# Redesigning an antibody Fv against a calcium-binding protein

The starting design was an antibody Fv set against a calcium-binding protein from *Thermoleptolyngbya oregonensis*, possibly a single domain of it.

Target sequence: MVGGPGDDVLRGGPGRDTFHLNAPGQGIDQINDFTPGVDRLRIAASDFENFQSAGPLQANRFAVGVAARTPLHRIIYNPLNGDLLYDANGSGDGVGAVQIAILPRNLSLSHSDILVM

Starting Fv: VH: DVQLQESGPSLVKPSQTLSLTCSVTGDSVTSKSWSWIRKFPGNRLEYMGFVVQSGKVVYNPSLKSRISITRDTSKNQYYLDLNSVTTEDTATYYCANNEGDYWGQGTLVTVSA VL: DIVLTQSPATLSVTPGNSVSLSCRASQSVEFELHWYQQKSHESPRLLIKYASTRASGIPSRFSGSGSGTDFTLSINSVETEDFGMYFCQQDEDLPKTFGGGTKLEIK

The two are predicted to dock like this:
Amino acid sequence: MVGGPGDDVLRGGPGRDTFHLNAPGQGIDQINDFTPGVDRLRIAASDFENFQSAGPLQANRFAVGVAARTPLHRIIYNPLNGDLLYDANGSGDGVGAVQIAILPRNLSLSHSDILVM
Amino acid sequence: DVQLQESGPSLVKPSQTLSLTCSVTGDSVTSKSWSWIRKFPGNRLEYMGFVVQSGKVVYNPSLKSRISITRDTSKNQYYLDLNSVTTEDTATYYCANNEGDYWGQGTLVTVSA
Amino acid sequence: DIVLTQSPATLSVTPGNSVSLSCRASQSVEFELHWYQQKSHESPRLLIKYASTRASGIPSRFSGSGSGTDFTLSINSVETEDFGMYFCQQDEDLPKTFGGGTKLEIK
């Protein structure tokens, strides 16, 4: 699933769906259904600063909560409101975090649901 | 440390239901996604299906009308039921987590009259 | 279904020599290609995940490469405990599928 630039609303069908996320600042897609462990989020490493090489998102790069808690955190999922944030410097200050998508609330989202390409 | 152990019958008659249990120790059955895989004579592996943390189940379409995967959080187990078996279902059955880091020892099930 | 074709079916090697095992997918699986070893009377053991990342505890003589449709598992300086079956497995699309396997045997 690719929404293109701008804010899009995306909905997966049955089976496995893959949602390609926009670069920071290129719009905030709303994904209305997502099944952790089945569906995939994909991000392009070239679109992000201080990111890992291609592969599944490393566990130390992912945080569940309102903000990064370590200098290594890069992707933050807030289950209370569904926000997916990118933070180029982690727990430094909150000024660097940028929203890149809206997901459903209360997902059991894990680092392995996110593939860096 | 996570450990998986299959249990169930080693012999099932054609047309019956094959029922297997995977016992999980060292982790909660709700903390990971869990799979059933089988290996046929001749070294062919088939991914049968899996249950994700939320309890949603994904089946191999080739088995969809015959297969059921369920779990019991109080016993920390998940289960395979395969209905209407034939001799072609003779295989070694494995439980594993979806990432493939942890596997049971496997249990040979023979379907024979 | 994505078909994974492994070659050769059987590979005979003298311990100490190096080998490469091939896996070709019927359509792109990007990098969601994993390698397993299965020795006689054992369960499958994850060796390489996501084409090139060694799983925990896997010796450095095992390495993986490739993306898209063509993948290689390399074993540098084969040891006697390495003989057995090797399977590739894709997780890009459902159902998850395995290749037919390569048997690595002593020459």

Residues are numbered sequentially along each chain, not by an antibody scheme. Binder residues are marked VH or VL, and unmarked residues belong to the target. All structures were modeled rather than measured, so every effect on binding is a prediction.

At the start, VH Phe50, Val52 and Val58 in CDR-H2 rested on the target loop containing Gly37 and Val38. Acidic VL residues in CDR-L1 and CDR-L3 formed salt bridges with Arg16, Arg40 and Arg42. VL Phe31 and Tyr50 covered a largely nonpolar patch around Gly55, Pro56, Leu115 and Met117.

## Design 1

Three replacements were made: VH valine 52 to histidine, VL phenylalanine 31 to isoleucine and VL aspartate 91 to glutamate. The valine had touched Gly37, and the phenylalanine Gly55, Leu115 and Met117. The aspartate had paired with Arg16 and Arg40.

Computed binding went up, making this the best design so far. The pose shifted, and VH His52 lay against Pro36, Gly37 and Asp113, hydrogen bonding to the last. VH Gln53 reached Ser110, and VH Glu99 met Pro56. VL Ile31 kept only Met117, while VL Glu91 held a backbone hydrogen bond to Arg16 but no salt bridges. The new VH contacts may have outweighed these losses, though no replacement was tested alone.

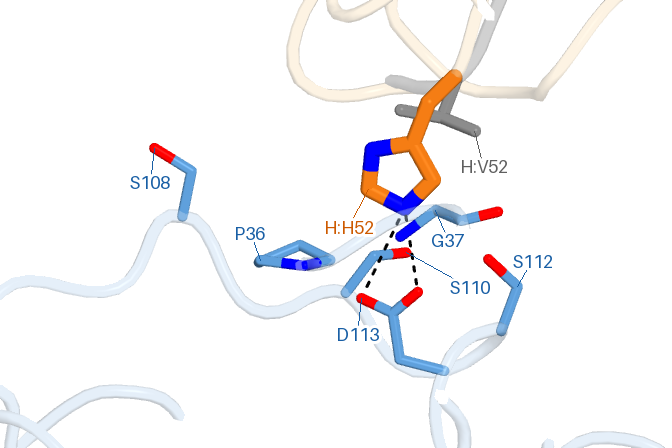
VH valine 52 to histidine near Pro36, Gly37 and Asp113, with the old binder laid onto the new pose (old side chain gray, new orange, target residues blue). Each close-up shows one of several predicted models, with close polar atoms joined by dashes; the text counts only contacts that most of the models share.

## Design 2

In CDR-L3, VL leucine 94 was changed to lysine. The leucine had packed against Arg16 and Val38.

The predicted effect was strongly negative, and no reliable pose emerged. A positive charge probably suited neither the arginine nor the nonpolar valine.

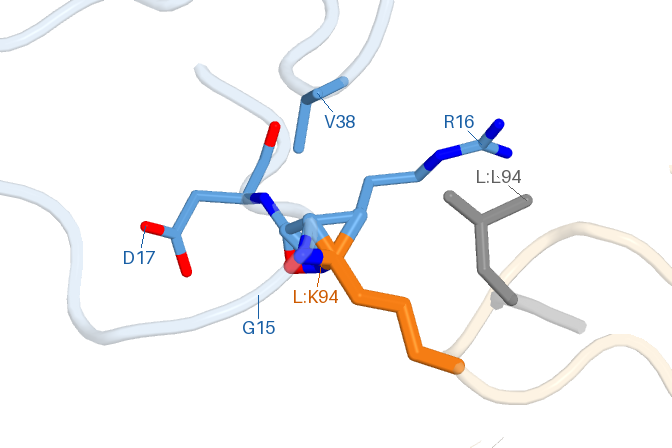
VL leucine 94 to lysine beside Arg16 and Val38.

## Design 3

This design changed VH phenylalanine 50 to methionine, VH serine 54 to threonine and VL aspartate 93 to serine. The phenylalanine had rested on Gly37, while the serine grazed Ser108 and the aspartate grazed Arg16.

It ranked far worse than the best design so far. The Fv could not be placed with confidence, and the loss could not be traced to one replacement.

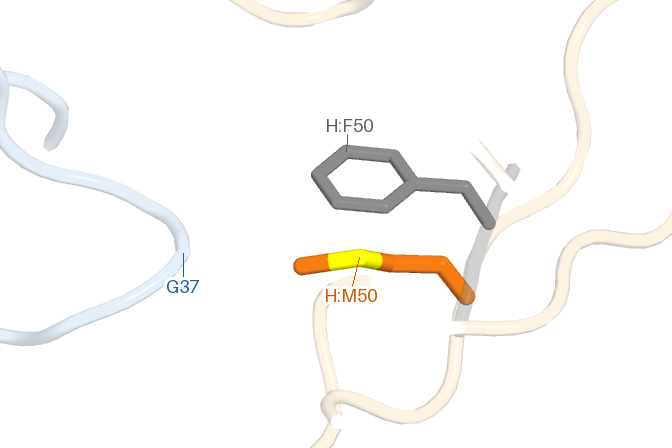
VH phenylalanine 50 to methionine next to Gly37.

## Design 4

VH phenylalanine 50, lying on Gly37, was changed to lysine.

Computed binding was essentially unchanged, so the replacement was not kept. The lysine still packed on Gly37 and hydrogen bonded to its backbone, and VH Gln53 gained a bond to Ser112. Repulsion between the lysine and nearby Arg16 may have canceled these gains.

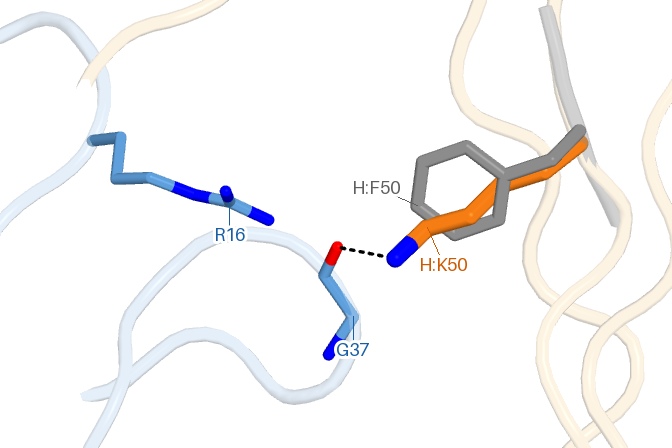
VH phenylalanine 50 to lysine near Gly37 and Arg16.

## Design 5

The replacements were VH histidine 52 to serine, VH serine 54 to histidine and VL glutamate 91 to glutamine. The original histidine had spanned Pro36, Gly37 and Asp113, the serine had brushed Ser108, and the glutamate had a backbone bond to Arg16.

The combination was computed to be highly unfavorable. VH Ser52 reached only Gly37. VH His54 met Pro36 and bonded to the Ser108 backbone, VL Gln91 kept the Arg16 bond, and VL Glu32 and Glu92 gained salt bridges to Arg42. These apparently could not offset losing Asp113 and contacts at Ala54, Pro56 and Val38.

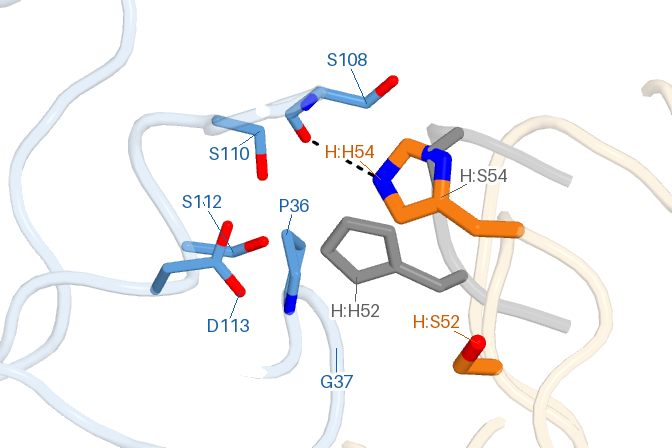
VH histidine 52 to serine and serine 54 to histidine near Pro36, Ser108 and Asp113.

## Design 6

VL aspartate 93, only marginally in contact with Arg16, was changed to threonine.

The Fv was predicted to bind much more weakly. The threonine made no lasting contact, VL Leu94 left Val38, and VL Glu32 left Met117. So faint an original contact hardly explained the loss. The aspartate may have shaped CDR-L3 or attracted the arginines from a distance, which would also fit design 3.

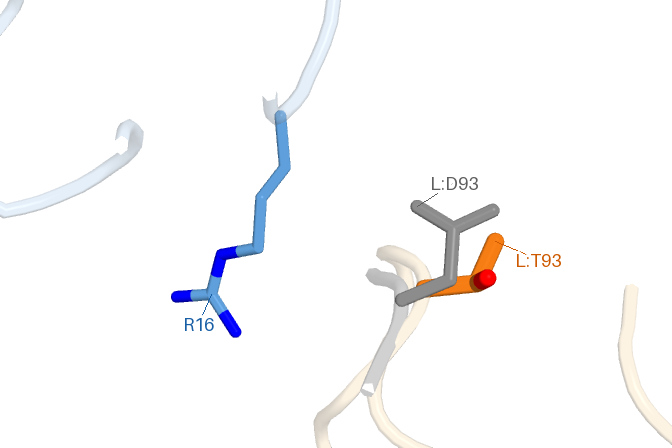
VL aspartate 93 to threonine beside Arg16.

## Design 7

In CDR-H1, VH serine 33 was changed to glutamine. The serine had scarcely reached Ser112.

The predicted effect was positive, and this became the best design so far. VH Gln33 hydrogen bonded to Ser112, as did VH Gln53. The longer side chain probably carried its amide across a gap that serine could not span.

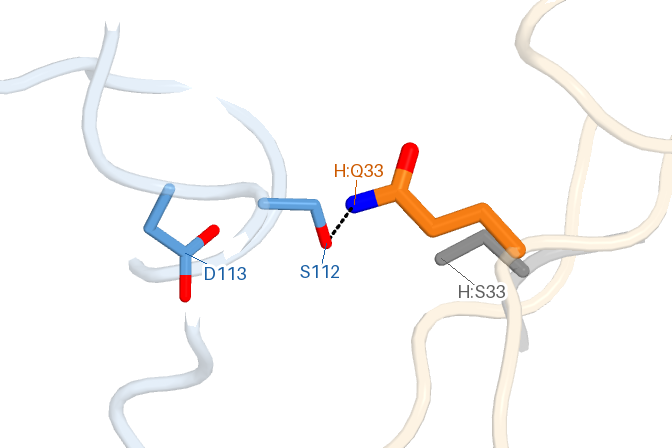
VH serine 33 to glutamine near Ser112 and Asp113.

## Design 8

VH phenylalanine 50 was changed to leucine, VL glutamate 30 to arginine and VL tyrosine 50 to glutamine. The old residues had, respectively, touched Gly37, paired with Arg42, and covered Ala54, Gly55 and Pro56.

Computed binding fell sharply, with no dependable pose. Placing an arginine opposite Arg42 and removing the tyrosine's ring were both plausible causes.

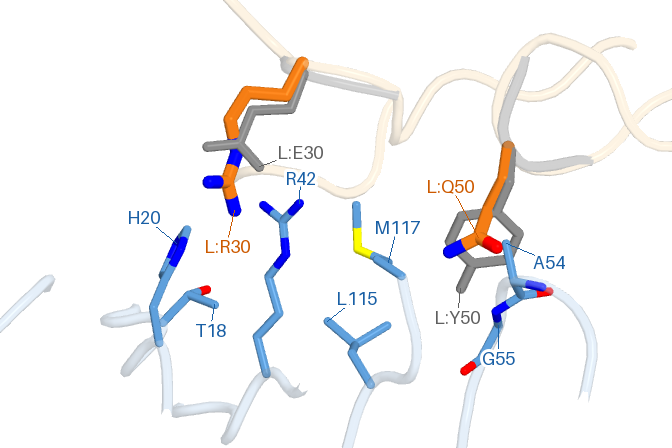
VL glutamate 30 to arginine and tyrosine 50 to glutamine near Arg42, Ala54 and Gly55, with the variant laid onto the earlier pose.

## Design 9

This design changed VH glutamine 33 to histidine, VH valine 58 to tryptophan and VL tyrosine 50 to valine. The glutamine had bonded to Ser112, the valine had met Val38, and the tyrosine had lain along Ala54 to Pro56.

It ranked much worse, and its placement was uncertain. A lost hydrogen bond, crowding at Val38 or poorer coverage of the loop could each have contributed.

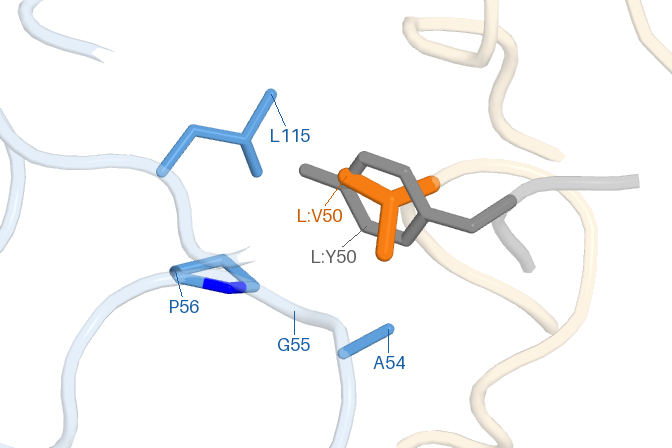
VL tyrosine 50 to valine near Ala54, Gly55, Pro56 and Leu115.

## Design 10

VH histidine 52 was changed to alanine, VH glutamine 53 to phenylalanine and VL glutamate 91 back to aspartate. The histidine had bonded to Asp113, the glutamine to Ser110 and Ser112, and the glutamate's backbone to Arg16.

The predicted effect was very unfavorable. VH Ala52 only skimmed Pro36 and Gly37, and VH Phe53 lay on the serines without bonding to them. VL Asp91 regained its salt bridges to Arg16 and Arg40, but these apparently did not compensate for the missing VH hydrogen bonds.

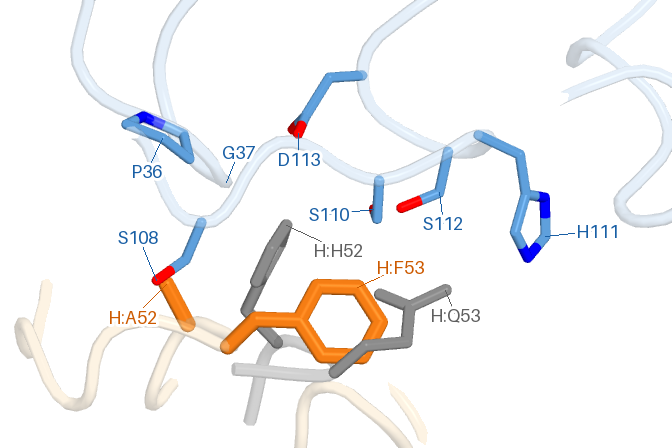
VH histidine 52 to alanine and glutamine 53 to phenylalanine near Ser110, Ser112 and Asp113.

## Design 11

The only replacement was VH histidine 52 to threonine, at the position touching Pro36, Gly37 and Asp113.

Computed binding went down steeply. The threonine retained only Gly37, and packing loosened at VH Phe50, Gln53 and Glu99. This isolated the histidine's contribution, suggesting that its ring and its reach to Asp113 steadied the surrounding interface.

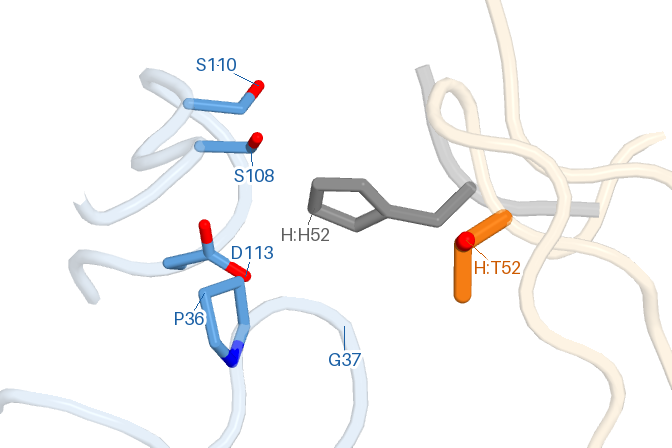
VH histidine 52 to threonine near Pro36, Gly37 and Asp113.

## Design 12

The replacements were VH phenylalanine 50 to lysine, VH asparagine 98 to aspartate and VL glutamate 30 to aspartate. The phenylalanine had touched Gly37, the asparagine had no steady contact, and the glutamate had paired with Arg42.

This Fv was predicted to bind more tightly and became the best design so far. VH Lys50 again bonded to the Gly37 backbone, close to Arg16, while VH Asp98 stayed out of contact. VL Asp30 kept the Arg42 bridge and added packing on Met117, and VL Glu91 gained a bridge to Arg40. The lysine alone had been neutral in design 4, so the gain may have come from the other replacements or the combination.

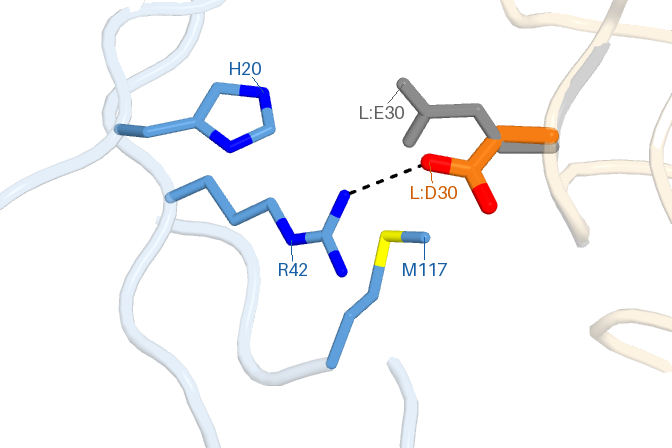
VL glutamate 30 to aspartate near Arg42 and Met117.

## Design 13

VL aspartate 30, which paired with Arg42 and touched Met117, was changed to glutamine.

The design ranked about level, and the aspartate stayed. The glutamine gave up Met117 and hydrogen bonded to Arg42, suggesting that a neutral polar partner could stand in for the salt bridge.

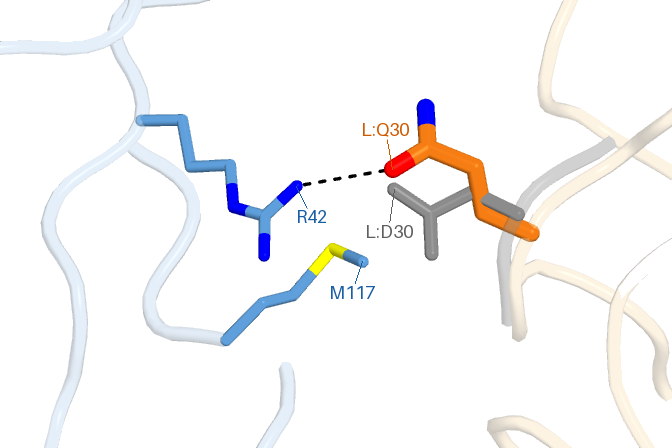
VL aspartate 30 to glutamine beside Arg42 and Met117.

## Design 14

VH glutamate 99 was changed to tyrosine, VL aspartate 30 to threonine and VL tyrosine 50 to phenylalanine. The glutamate had touched Pro56, the aspartate Arg42 and Met117, and the tyrosine Ala54 to Pro56 and Leu115.

The set was computed to be unfavorable. VH Tyr99 added packing on Leu115 and a bond to the Ser112 backbone, and VL Phe50 traded Pro56 for Met117. VL Thr30 hardly reached Arg42, which paired with VL Glu32 instead, and VL Glu91 lost Arg40. Disturbing this charged network may have cost more than the added ring supplied.

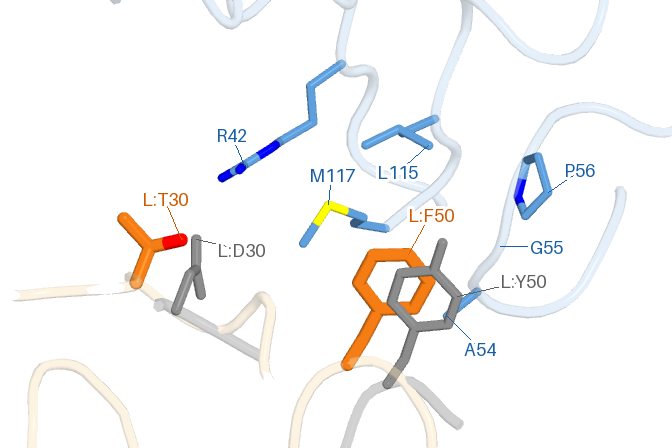
VL tyrosine 50 to phenylalanine and aspartate 30 to threonine near Arg42, Pro56 and Met117.

## Design 15

This design changed VH histidine 52 to alanine, VL isoleucine 31 to lysine and VL glutamate 92 to phenylalanine. The histidine had engaged Pro36, Gly37 and Asp113, the isoleucine had packed on Met117, and the glutamate had grazed Arg16 and Arg40.

Computed binding went down. All three new side chains made only glancing contact, and VH Lys50 and VL Leu94 lost their packing on Gly37 and Val38, respectively. Given design 11, the missing histidine was a likely contributor.

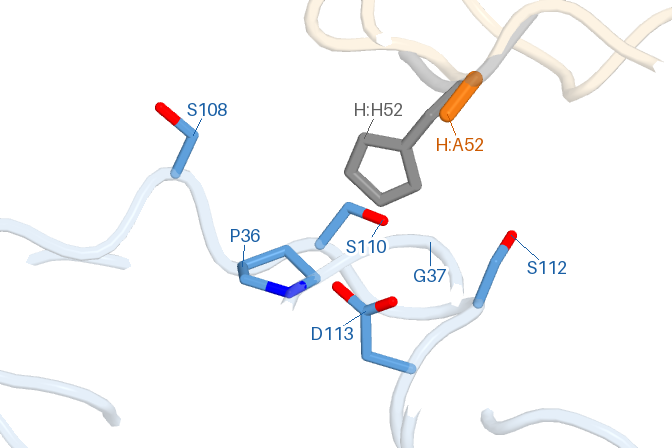
VH histidine 52 to alanine near Pro36, Gly37 and Asp113.

## Design 16

VL glutamate 92, at the fringe of Arg16 and Arg40, was changed to aspartate.

The predicted effect was negligible, and the glutamate was retained. The aspartate was equally peripheral and carried the same charge, so length seemed to matter little here.

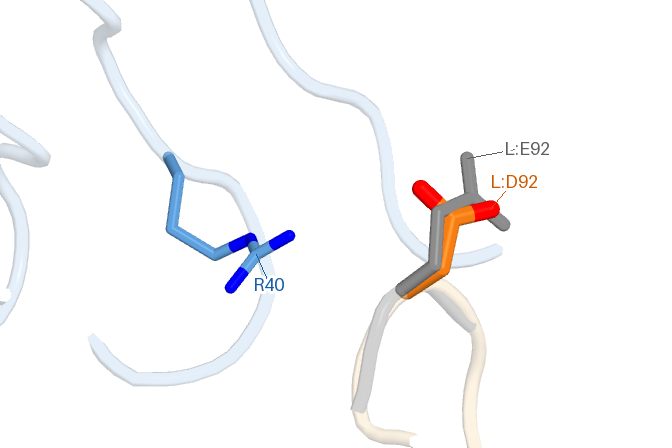
VL glutamate 92 to aspartate near Arg40.

## Design 17

The replacements were VH valine 58 to tyrosine, VH glutamate 99 to aspartate and VL threonine 53 to lysine. The valine had packed on Val38 and the glutamate on Pro56, while the threonine had no stable contact.

Computed binding stayed about the same, and none was carried forward. VL Lys53 hydrogen bonded to the target's Ser53, perhaps balancing lighter contact at Val38 and Pro56 and the loss of the bridge between VL Glu91 and Arg40.

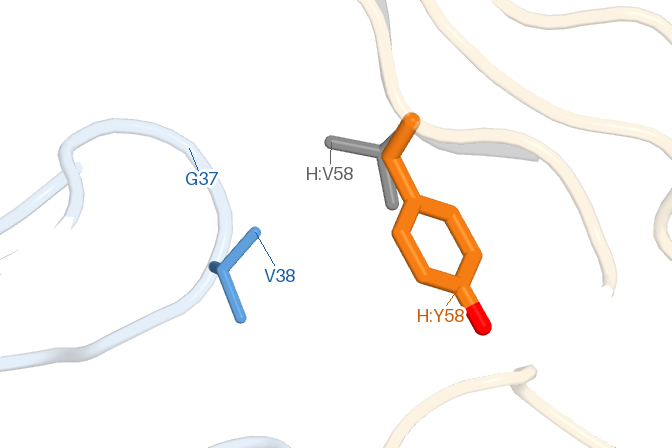
VH valine 58 to tyrosine near Gly37 and Val38.

## Design 18

VH serine 31 was changed to histidine, VH glutamate 99 to isoleucine and VL tyrosine 50 to glutamine. The serine had brushed His111, the glutamate had met Pro56, and the tyrosine had covered Ala54 to Pro56 and Leu115.

The design ranked far worse and yielded no trustworthy pose. As in designs 8 and 9, the ring at VL position 50 was gone, making its removal a recurring suspect, though never one tested alone.

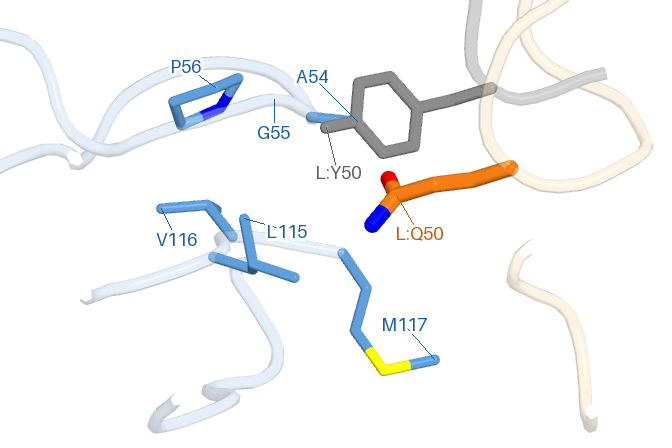
VL tyrosine 50 to glutamine near Ala54, Gly55, Pro56 and Leu115.

## What the predictions favored

Design 12 was the best overall, with a confidently modeled interface and much stronger predicted binding than the start. It carried VH Gln33, Lys50, His52 and Asp98, together with VL Asp30, Ile31 and Glu91.

Final Fv: VH: DVQLQESGPSLVKPSQTLSLTCSVTGDSVTSKQWSWIRKFPGNRLEYMGKVHQSGKVVYNPSLKSRISITRDTSKNQYYLDLNSVTTEDTATYYCANDEGDYWGQGTLVTVSA VL: DIVLTQSPATLSVTPGNSVSLSCRASQSVDIELHWYQQKSHESPRLLIKYASTRASGIPSRFSGSGSGTDFTLSINSVETEDFGMYFCQQEEDLPKTFGGGTKLEIK

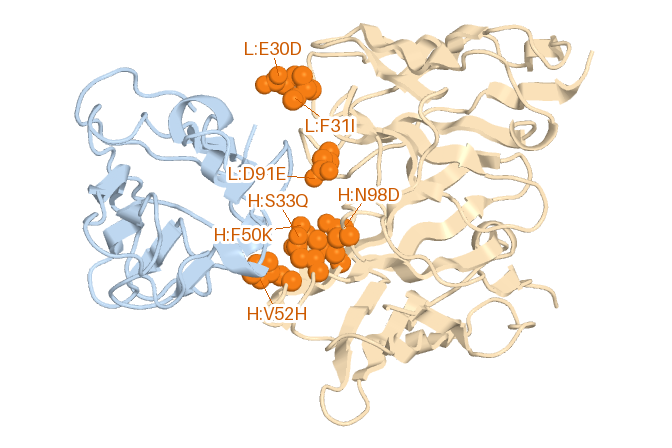
The final complex, with the target pale blue, the binder pale orange and side chains that differ from the start as orange spheres.

On the VH side, the predictions favored polar side chains long enough to reach Ser110, Ser112 and Asp113. Histidine at VH position 52 had the clearest support, as every design that put a small residue there ranked worse. Glutamine suited VH position 33, although its Ser112 contact was modeled as packing in the final complex, and VH Gln53 bonded to both serines. VH position 50 accepted phenylalanine or lysine against Gly37.

On the VL side, the arginines were best met by acidic or hydrogen-bonding partners: aspartate or glutamine at position 30, glutamates at 32 and 91, and either acid at 92. Nonpolar contact came from VL Tyr50 on Ala54 to Pro56 and Leu115, VL Ile31 on Met117, and VL Leu94 on Arg16 and Val38.

The predictions argued most directly against shrinking VH His52, putting lysine at VL position 94 and exchanging VL Asp93 for threonine, despite its slight contact. With less certainty, they disfavored a positive charge at VL position 30 or 31 and the loss of the aromatic ring at VL position 50.